# Antibody Fv edits against ribosomal protein uS8

Target, small ribosomal subunit protein uS8 from a Chlamydiota bacterium: MTVSDPIADLIVRIKNGIAAEHKYVDCPLSKQKVAILAVLKELGFINDYVVNEELRLVRVYLRYAAKLFVVSHDARSPCLS

Starting Fv: VH: DVQLQESGPGLVKPSQSLSLTCTVTGYSITSRGLLNWIRQFPGNKLEWMGYIIYNDFTSYNPSLKSRISITRDTSKNQFFLQLNSVTTEDTATYYCAIFTRYFHYWGQGTLVTVSA VL: DIVLTQSPTIMSVSPGEKVTLTCSASSSAIFSNLYWYQQKPGSSPKVWIYSTSNLASGVPARFSGSGSGTSYSLTISSMEAEDAASYFCLQASLLSMTFGGGTKLELK

In silico complex, binder last:
Amino acid sequence: MTVSDPIADLIVRIKNGIAAEHKYVDCPLSKQKVAILAVLKELGFINDYVVNEELRLVRVYLRYAAKLFVVSHDARSPCLS
Amino acid sequence: DVQLQESGPGLVKPSQSLSLTCTVTGYSITSRGLLNWIRQFPGNKLEWMGYIIYNDFTSYNPSLKSRISITRDTSKNQFFLQLNSVTTEDTATYYCAIFTRYFHYWGQGTLVTVSA
Amino acid sequence: DIVLTQSPTIMSVSPGEKVTLTCSASSSAIFSNLYWYQQKPGSSPKVWIYSTSNLASGVPARFSGSGSGTSYSLTISSMEAEDAASYFCLQASLLSMTFGGGTKLELK
């Protein structure tokens, strides 16, 4: 089945992987996708990506740094108010 | 000590093309940072114009997409702006800038006036 | 087509006053980072705050940043004369970037 928008496919895979709390997602390899992932890494939206030329895949390691800090910010502050 | 210096004509006639060069020292443009052009209009509004990266991928502001081209020359450690079909509304101070995850480096800017 | 609105356009404050500058996005973006820049007359902008709340190197501790979604702020706990400048927010969203219109902060 042919993907009609490779950029949209990449973004949807990343969004779905984050929602499912996966460590990584795999995408079909393309030169355009690698360029986009380089930008996303530099802007801090992903941790890293790794190209597998043999399997024609790119593995995208998802970033959750903000989620790790969210565990402690609920309304159970000390009784000061 | 990363330094960026913009150079090019300060005066351009309407309907012609504006061409600028960013000369970079202390940072290799083959590194992963985003190589940006940004302009500041009279009245101080800033506009991101676009960038190029190490593998020649570009991203442009949609408002400029039909007129803008960003290129680079790794042998000279330079990157370039071309803006076609300029009008007086393109009069601005033009900056080159390098954005990385942790650092944003800016040039000093060069004023380009578009006037008959 | 995200628009960043900064208000007020000009703010005059006395030394020692608490200052809050705001930056509002027209919509929320999943992949976004928010930056603040300080610019003094005759100089290029300097990144002041990155990733919403992290102070850039050399920025005084009286500055802080906060926000999420569509609402962000830069706060100065006690205004000093050297803080008089224009402040711009920048949102990096996916592959593109958008500047706010800026706030000029003046010493009264």
């Amino acid at each position: 089945m042919t993907v009609s928008d490779p950029i949209a496919d990449l973004i949807v895979r990343i969004k779905n992987g984050i929602a499912a709390e996966h460590k990584y997602v795999d995408c079909p390899l393309s030169k355009q996708k690698v360029a986009i992932l380089a930008v996303l890494k530099e802007l801090g939206f992903i941790n890293d990506y790794v190209v597998n030329e043999e399997l024609r895949l790119v593995r995208v390691y998802l970033r959750y740094a903000a989620k790790l800090f969210v565990v402690s910010h609920d309304a159970r502050s000390p009784c000061l108010s | 000590d990363v330094q960026l210096q913009e150079s090019g004509p300060g005066l351009v006639k309407p309907s012609q093309s504006l061409s600028l060069t960013c000369t970079v020292t202390g940072y290799s443009i083959t590194s992963r940072g985003l190589l940006n052009w940004i302009r500041q209009f009279p009245g101080n509004k800033l506009e991101w114009m676009g960038y190029i990266i190490y593998n020649d991928f570009t991203s442009y502001n949609p408002s400029l997409k039909s007129r803008i081209s960003i290129t680079r020359d790794t042998s000279k450690n330079q990157f370039f702006l071309q803006l076609n079909s300029v009008t007086t509304e393109d009069t601005a101070t033009y900056y080159c800038a390098i954005f990385t995850r942790y650092f944003h480096y800016w040039g000093q800017g060069t004023l380009v006036t578009v006037s008959a | 087509d995200i628009v960043l609105t900064q208000s007020p356009t000009i703010m005059s404050v006395s030394p020692g006053e608490k200052v809050t500058l705001t930056c509002s996005a027209s919509s929320s973006a999943i992949f976004s980072n928010l930056y603040w820049y300080q610019q003094k007359p005759g100089s290029s902008p300097k990144v002041w705050i990155y990733s919403t709340s992290n102070l850039a190197s050399g920025v005084p501790a009286r500055f802080s940043g906060s926000g999420s979604g569509t609402s962000y702020s830069l706060t100065i706990s006690s205004m000093e004369a050297e803080d008089a400048a224009s402040y711009f927010c920048l949102q990096a969203s996916l592959l593109s970037m958008t500047f706010g219109g800026g706030t000029k902060l003046e010493l009264k």

The site was a largely hydrophobic helical surface. VH lay against target A35, I36, V39, E42 and L43, while VL covered I11, I14, K15, I18, L40 and F45. Numbering is sequential along each chain, and residues without a VH or VL label belong to the target. All structures and binding effects described here came from prediction, not laboratory measurement.

## The CDR3 loops

In round 1, VH F99E with VL L94R was predicted to destabilize the complex greatly, and both were dropped. VH F99 had only grazed E42, while VL L94 had packed against I11 and L40. The variant had no reliable pose, but an acid near E42 and a charge against aliphatic side chains are both plausible liabilities.

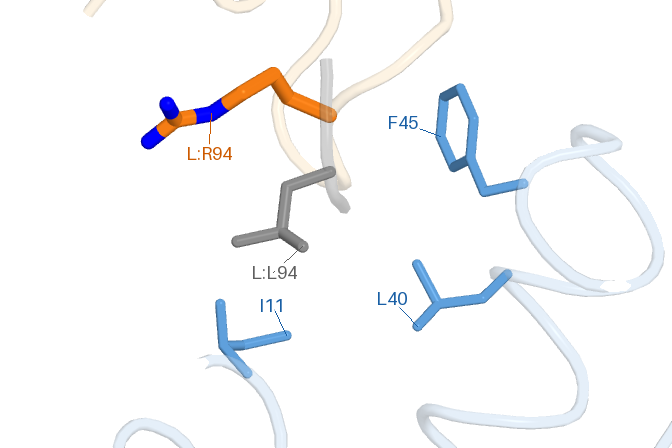
VL L94R overlaid on the earlier pose near I11, L40 and F45, with the old side chain gray, the new one orange and target residues blue. Throughout, dashed lines are the polar contacts of just the one model drawn; the discussion ignores those that don't recur across predictions.

For round 2, VH R101Q with VL S32L, predicted affinity was essentially unaltered, and neither was kept. VH R101 had hydrogen-bonded to E42 but sat near the like charge of R63. Glutamine gave up both interactions and packed on L43, while VL L32 reached R63 and A65. Gains and losses may have canceled.

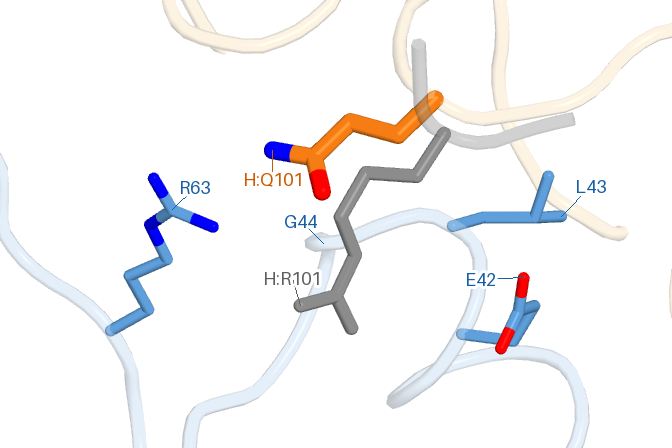
VH R101Q near E42, L43 and R63, with the old binder overlaid on the new pose.

## The helix face around A35 and V39

Round 3 introduced VH R32G, F57L and F99Q. Predicted affinity worsened, so the starting design stayed. VH R32 had rested on E42, VH F57 on A35 and I36, and VH F99 lightly on E42. All three replacements were smaller and may have covered less of the helix, although no dependable pose was available to show this.

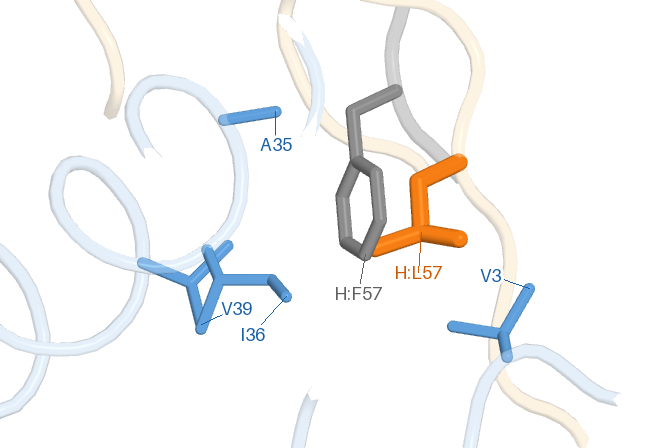
VH F57L beside A35, I36 and V39.

With VH Y51L and I53Y in round 4, modelled binding got worse, and the pair was rejected. Both original residues had packed on V39, and VH I53 also on A35. The new pose was uncertain, but moving the aromatic bulk from one position to the other may have spoiled the fit around V39.

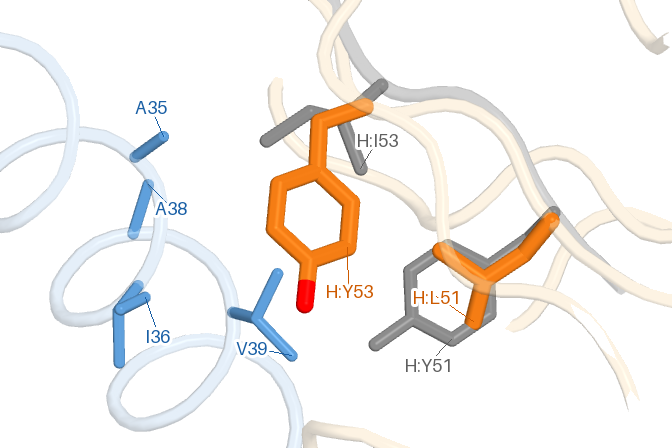
VH Y51L and I53Y overlaid on the earlier pose near A35 and V39.

In round 5, VH Y54F with VL N33T was predicted to stabilize the complex, giving a new best design so far. VH Y54 had brushed V34, A38 and Y49, whereas phenylalanine brushed only A38. VL T33 still packed on F45 but lacked the asparagine's hydrogen bond to the L43 backbone. The contacts did not explain the gain, though less polar side chains may suit this surface.

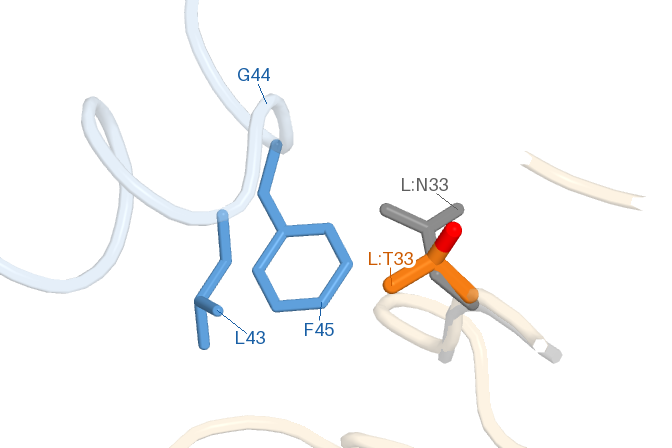
VL N33T beside L43, G44 and F45.

## VL and the patch around I11

Predicted affinity was compromised in round 6 by VL I30L with L94F, and the pair was set aside. VL position 30 stayed on K15, and the new ring at 94 extended contact from I11 to I36 and L40. VH R101 gained a hydrogen bond to the K41 backbone, but VL A92 lost L43 and VL L95 lost V39. Those neighboring losses may have outweighed the added packing.

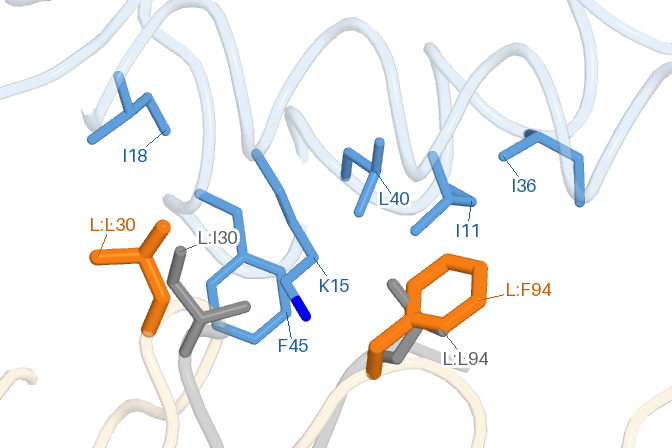
VL I30L and L94F with I11, K15, I36 and L40.

Round 7 paired VL L94F with VL S96L. Predicted affinity improved, and both were carried forward. VL F94 spanned I7, I11, I36 and L40, where leucine had reached only I11, and VH F54 settled against A38. VL position 96 had no stable target contact before or after. The ring plausibly filled the hydrophobic patch better, but its opposite outcomes in rounds 6 and 7 suggested that the accompanying edit mattered.

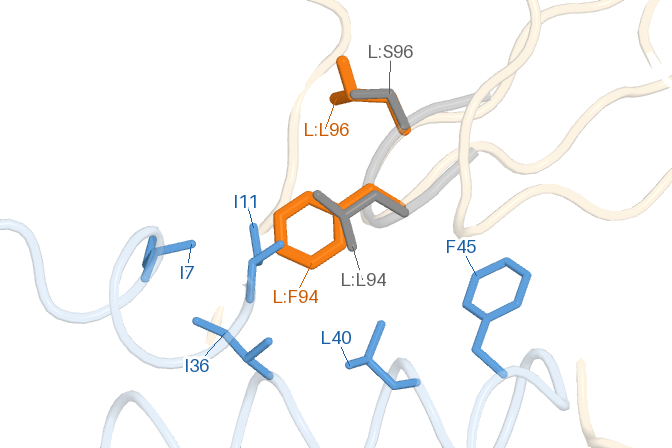
VL L94F and S96L with I7, I11, I36 and L40.

When round 8 introduced VL A29G and S93A, computed binding got worse, and the variant was discarded. Neither original residue had held the target, and VL G29 only skimmed I18. The pose shifted, however. VH gained packing on A35, A38 and L43, but lost the contacts of VH Y51 with V39 and VH F57 with A35, along with a VH R101 hydrogen bond to E42. The effect was probably indirect, through loop shape.

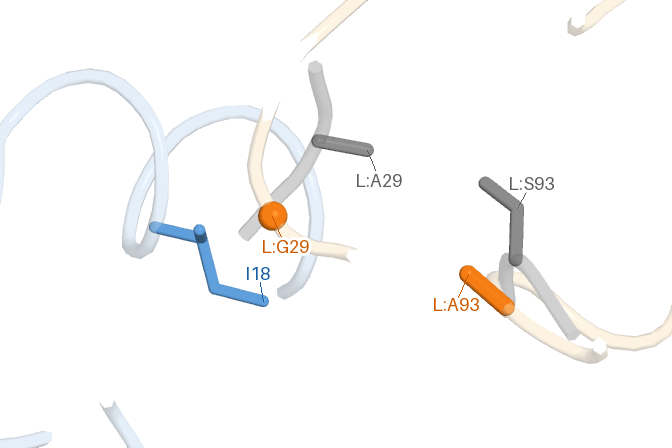
VL A29G and S93A with I18, the old binder overlaid on the new pose.

## Around E42 and L43

In round 9, VH T100S with VL A29G and M97F was predicted to stabilize the complex, and this became the best design so far. VH S100 formed a hydrogen bond to E42, which threonine had hardly touched, and VL F97 turned a marginal contact with L43 into packing. VL G29 made no lasting contact, and VH R32 left E42. A hydroxyl for the acid and a ring for the leucine offered a likely explanation, though neither was tested alone.

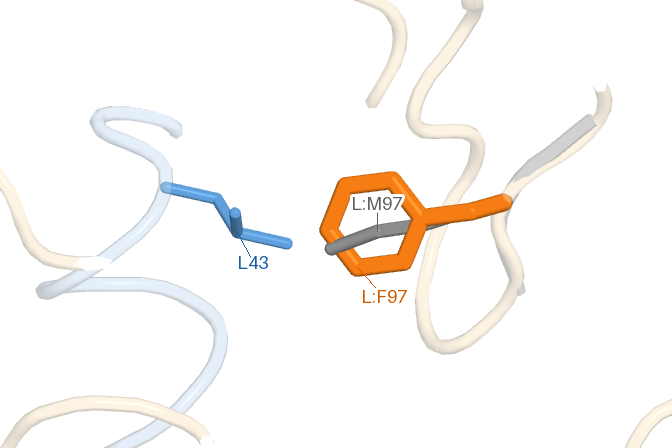
VL M97F beside L43.

For round 10, VH G33H and R101Y with VL Y35A, predicted affinity was severely compromised, and none was retained. The light contacts of VH G33 with E42 and VL Y35 with L43 disappeared, and VH position 101 moved from the edge of E42 to A75. In the shifted pose, VH F99 gained L43 while VL F31 lost L40. Such large changes in side-chain size may have reseated the Fv.

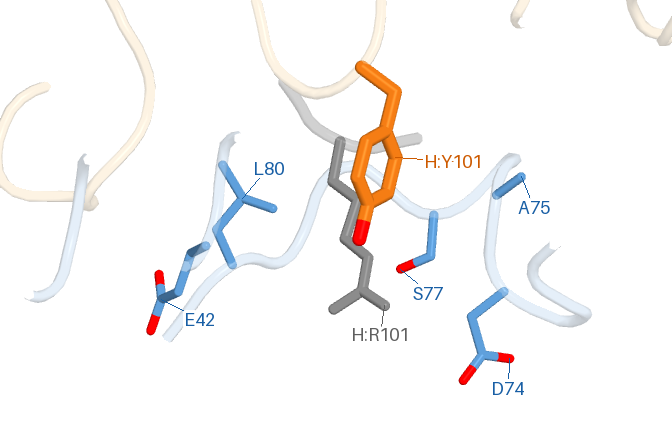
VH R101Y with E42 and A75, the old binder overlaid on the new pose.

Round 11 made the edits VH R101H and VL F94P. Predicted affinity worsened, leaving the round 9 design in place. VH H101 hydrogen-bonded to the backbones of E42 and L43 and packed on L43, but VL P94 kept only L40 from the phenylalanine's patch. The pose moved, with VL L95 trading V39 for I7 and VH F57 also losing V39. The new hydrogen bonds apparently did not repay the lost hydrophobic cover.

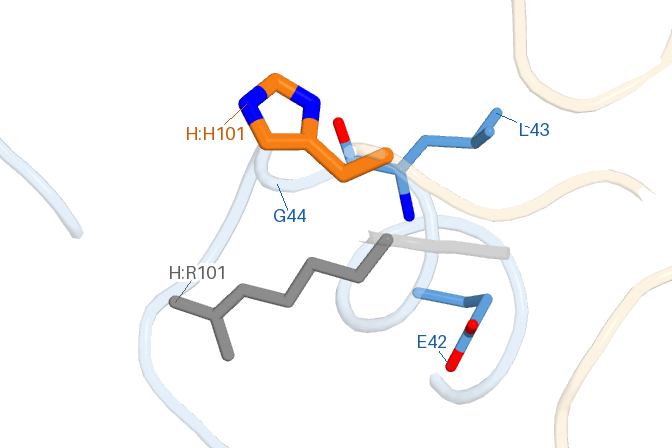
VH R101H with E42, L43 and G44, the old binder overlaid on the new pose.

## CDR-H2 and the flanks of the site

With VH F54L and VL S32V in round 12, modelled binding got much worse, and both were rejected. VH F54 had packed on A38, and VL S32 had just reached F45. No trustworthy pose emerged, so the cause was unresolved. Losing the ring, or placing a branched side chain in CDR-L1, could have contributed.

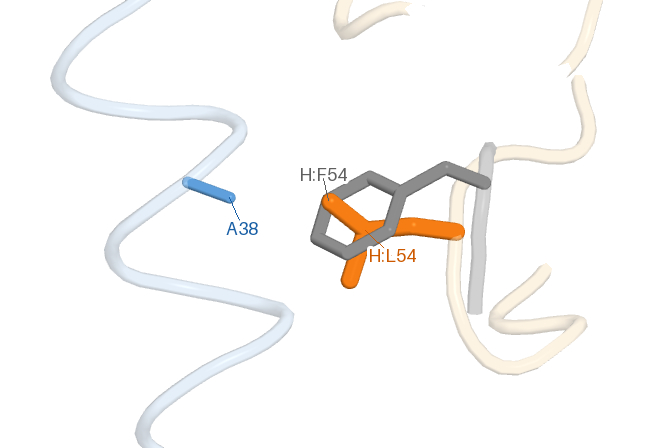
VH F54L overlaid on the earlier pose beside A38.

In round 13, VH F54L with VL F94L was predicted to destabilize the complex, and neither was adopted. VH L54 kept A38 and added A35. VL L94 retreated to I11, giving up I7, I36 and L40, and VL F31 also lost L40. The visible losses lay on the VL side, consistent with a preference for the larger ring at 94.

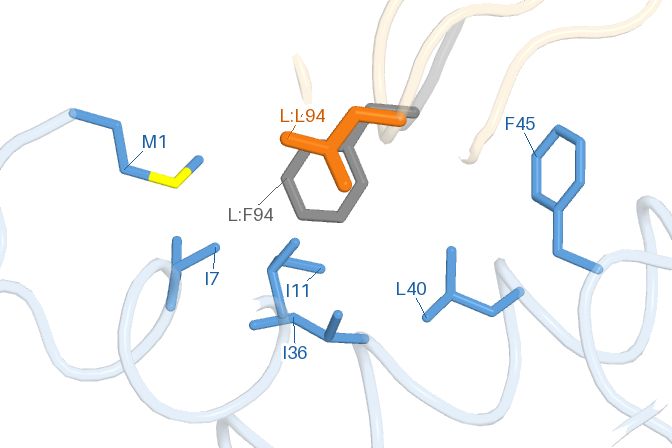
VL F94L with I7, I11, I36 and L40.

Predicted affinity was about unaltered in round 14 by VH G33Q with N55T, so the best design so far stood. VH Q33 only grazed E42, as glycine had, and VH T55 touched A35 less than asparagine had. VH F99 gained packing on E42 and L43, perhaps offsetting that loss.

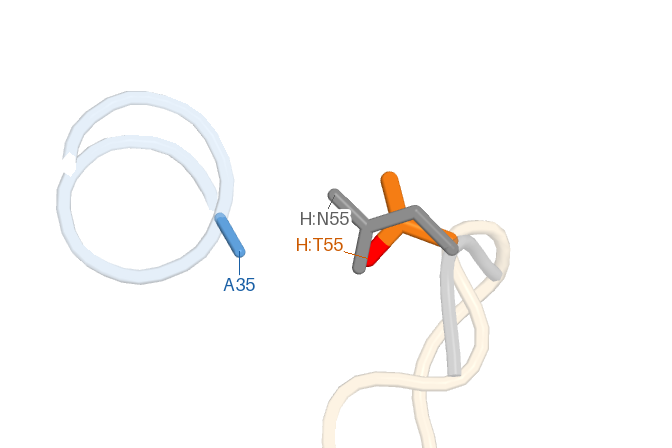
VH N55T beside A35.

Round 15 combined VH I53T and N55S. Predicted affinity improved, and both were carried forward. VH I53 had packed on A35 and V39, but threonine only brushed V39, and serine likewise loosened VH position 55 from A35. With less packing, the contacts did not account for the result. Smaller, polar side chains may have let CDR-H2 sit more comfortably against the helix.

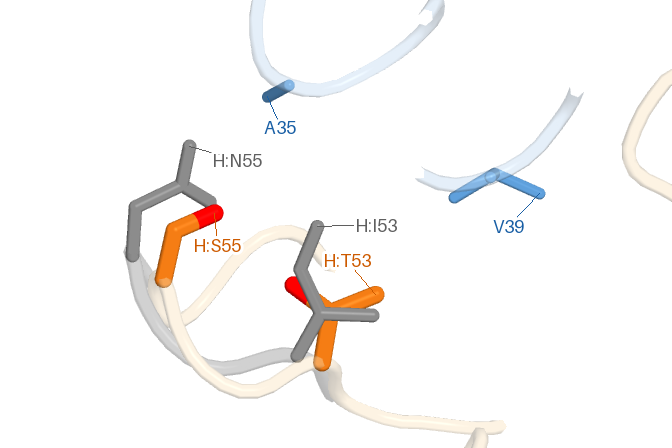
VH I53T and N55S with A35 and V39.

## CDR-L1 beside F45

When round 16 introduced VL F31R and S32D, computed binding got much worse, and the pair was dropped. VL F31 had packed on I11, I14, L40 and F45. Arginine lost all of these and lay near the like-charged R63, while VL position 32 moved from grazing F45 to grazing A65. VL F94 also lost I36. VH F99 gained L43 and VH R101 moved away from R63, but these changes probably could not replace the aromatic packing.

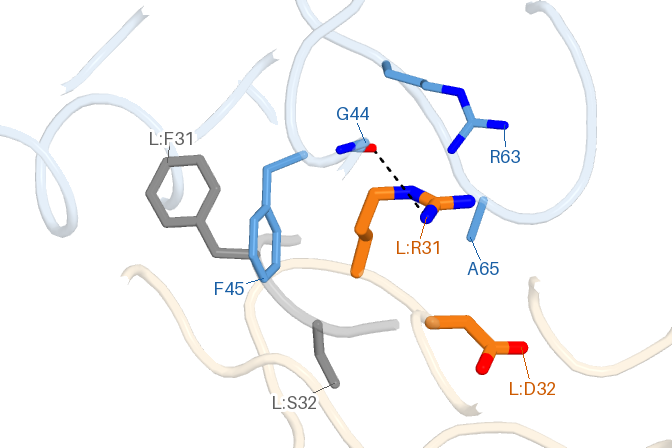
VL F31R and S32D with F45, R63 and A65, the old binder overlaid on the new pose.

## What the target favors

The best design overall came from round 15: VH: DVQLQESGPGLVKPSQSLSLTCTVTGYSITSRGLLNWIRQFPGNKLEWMGYITFSDFTSYNPSLKSRISITRDTSKNQFFLQLNSVTTEDTATYYCAIFSRYFHYWGQGTLVTVSA VL: DIVLTQSPTIMSVSPGEKVTLTCSASSSGIFSTLYWYQQKPGSSPKVWIYSTSNLASGVPARFSGSGSGTSYSLTISSMEAEDAASYFCLQASFLLFTFGGGTKLELK

It carried VH I53T, Y54F, N55S and T100S, and VL A29G, N33T, L94F, S96L and M97F. Its predicted binding was far better than that of the starting Fv, and its interface was modelled with confidence.

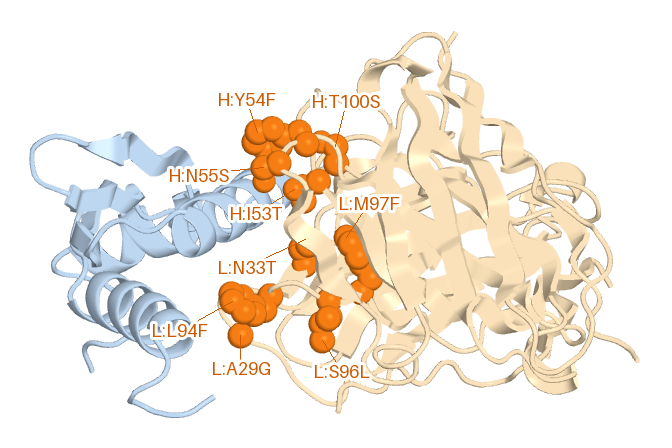
The final complex, with the target pale blue, the binder pale orange and side chains that differ from the start as orange spheres.

The predictions favored broad hydrophobic cover, much of it aromatic. In VL, F31 covered I11, I14, L40 and F45, F94 covered M1, I7, I11, I36 and L40, and F97 met L43, supported by the aliphatic I30 and L95 of the same chain. In VH, L34, Y51, F54 and F57 lined the helix from A35 to L43. Polar contact centered on E42, through VH S100 and the backbone of VH R101. Small hydroxyl-bearing residues suited VH 53 and 55 as a pair, and VL T33 packed on F45.

The predictions argued against charge at VL 31 or 94, smaller side chains at VL 94 or VH 54, and trading hydrophobic packing for extra hydrogen bonds. Every round combined edits, so these preferences are inferences about individual positions.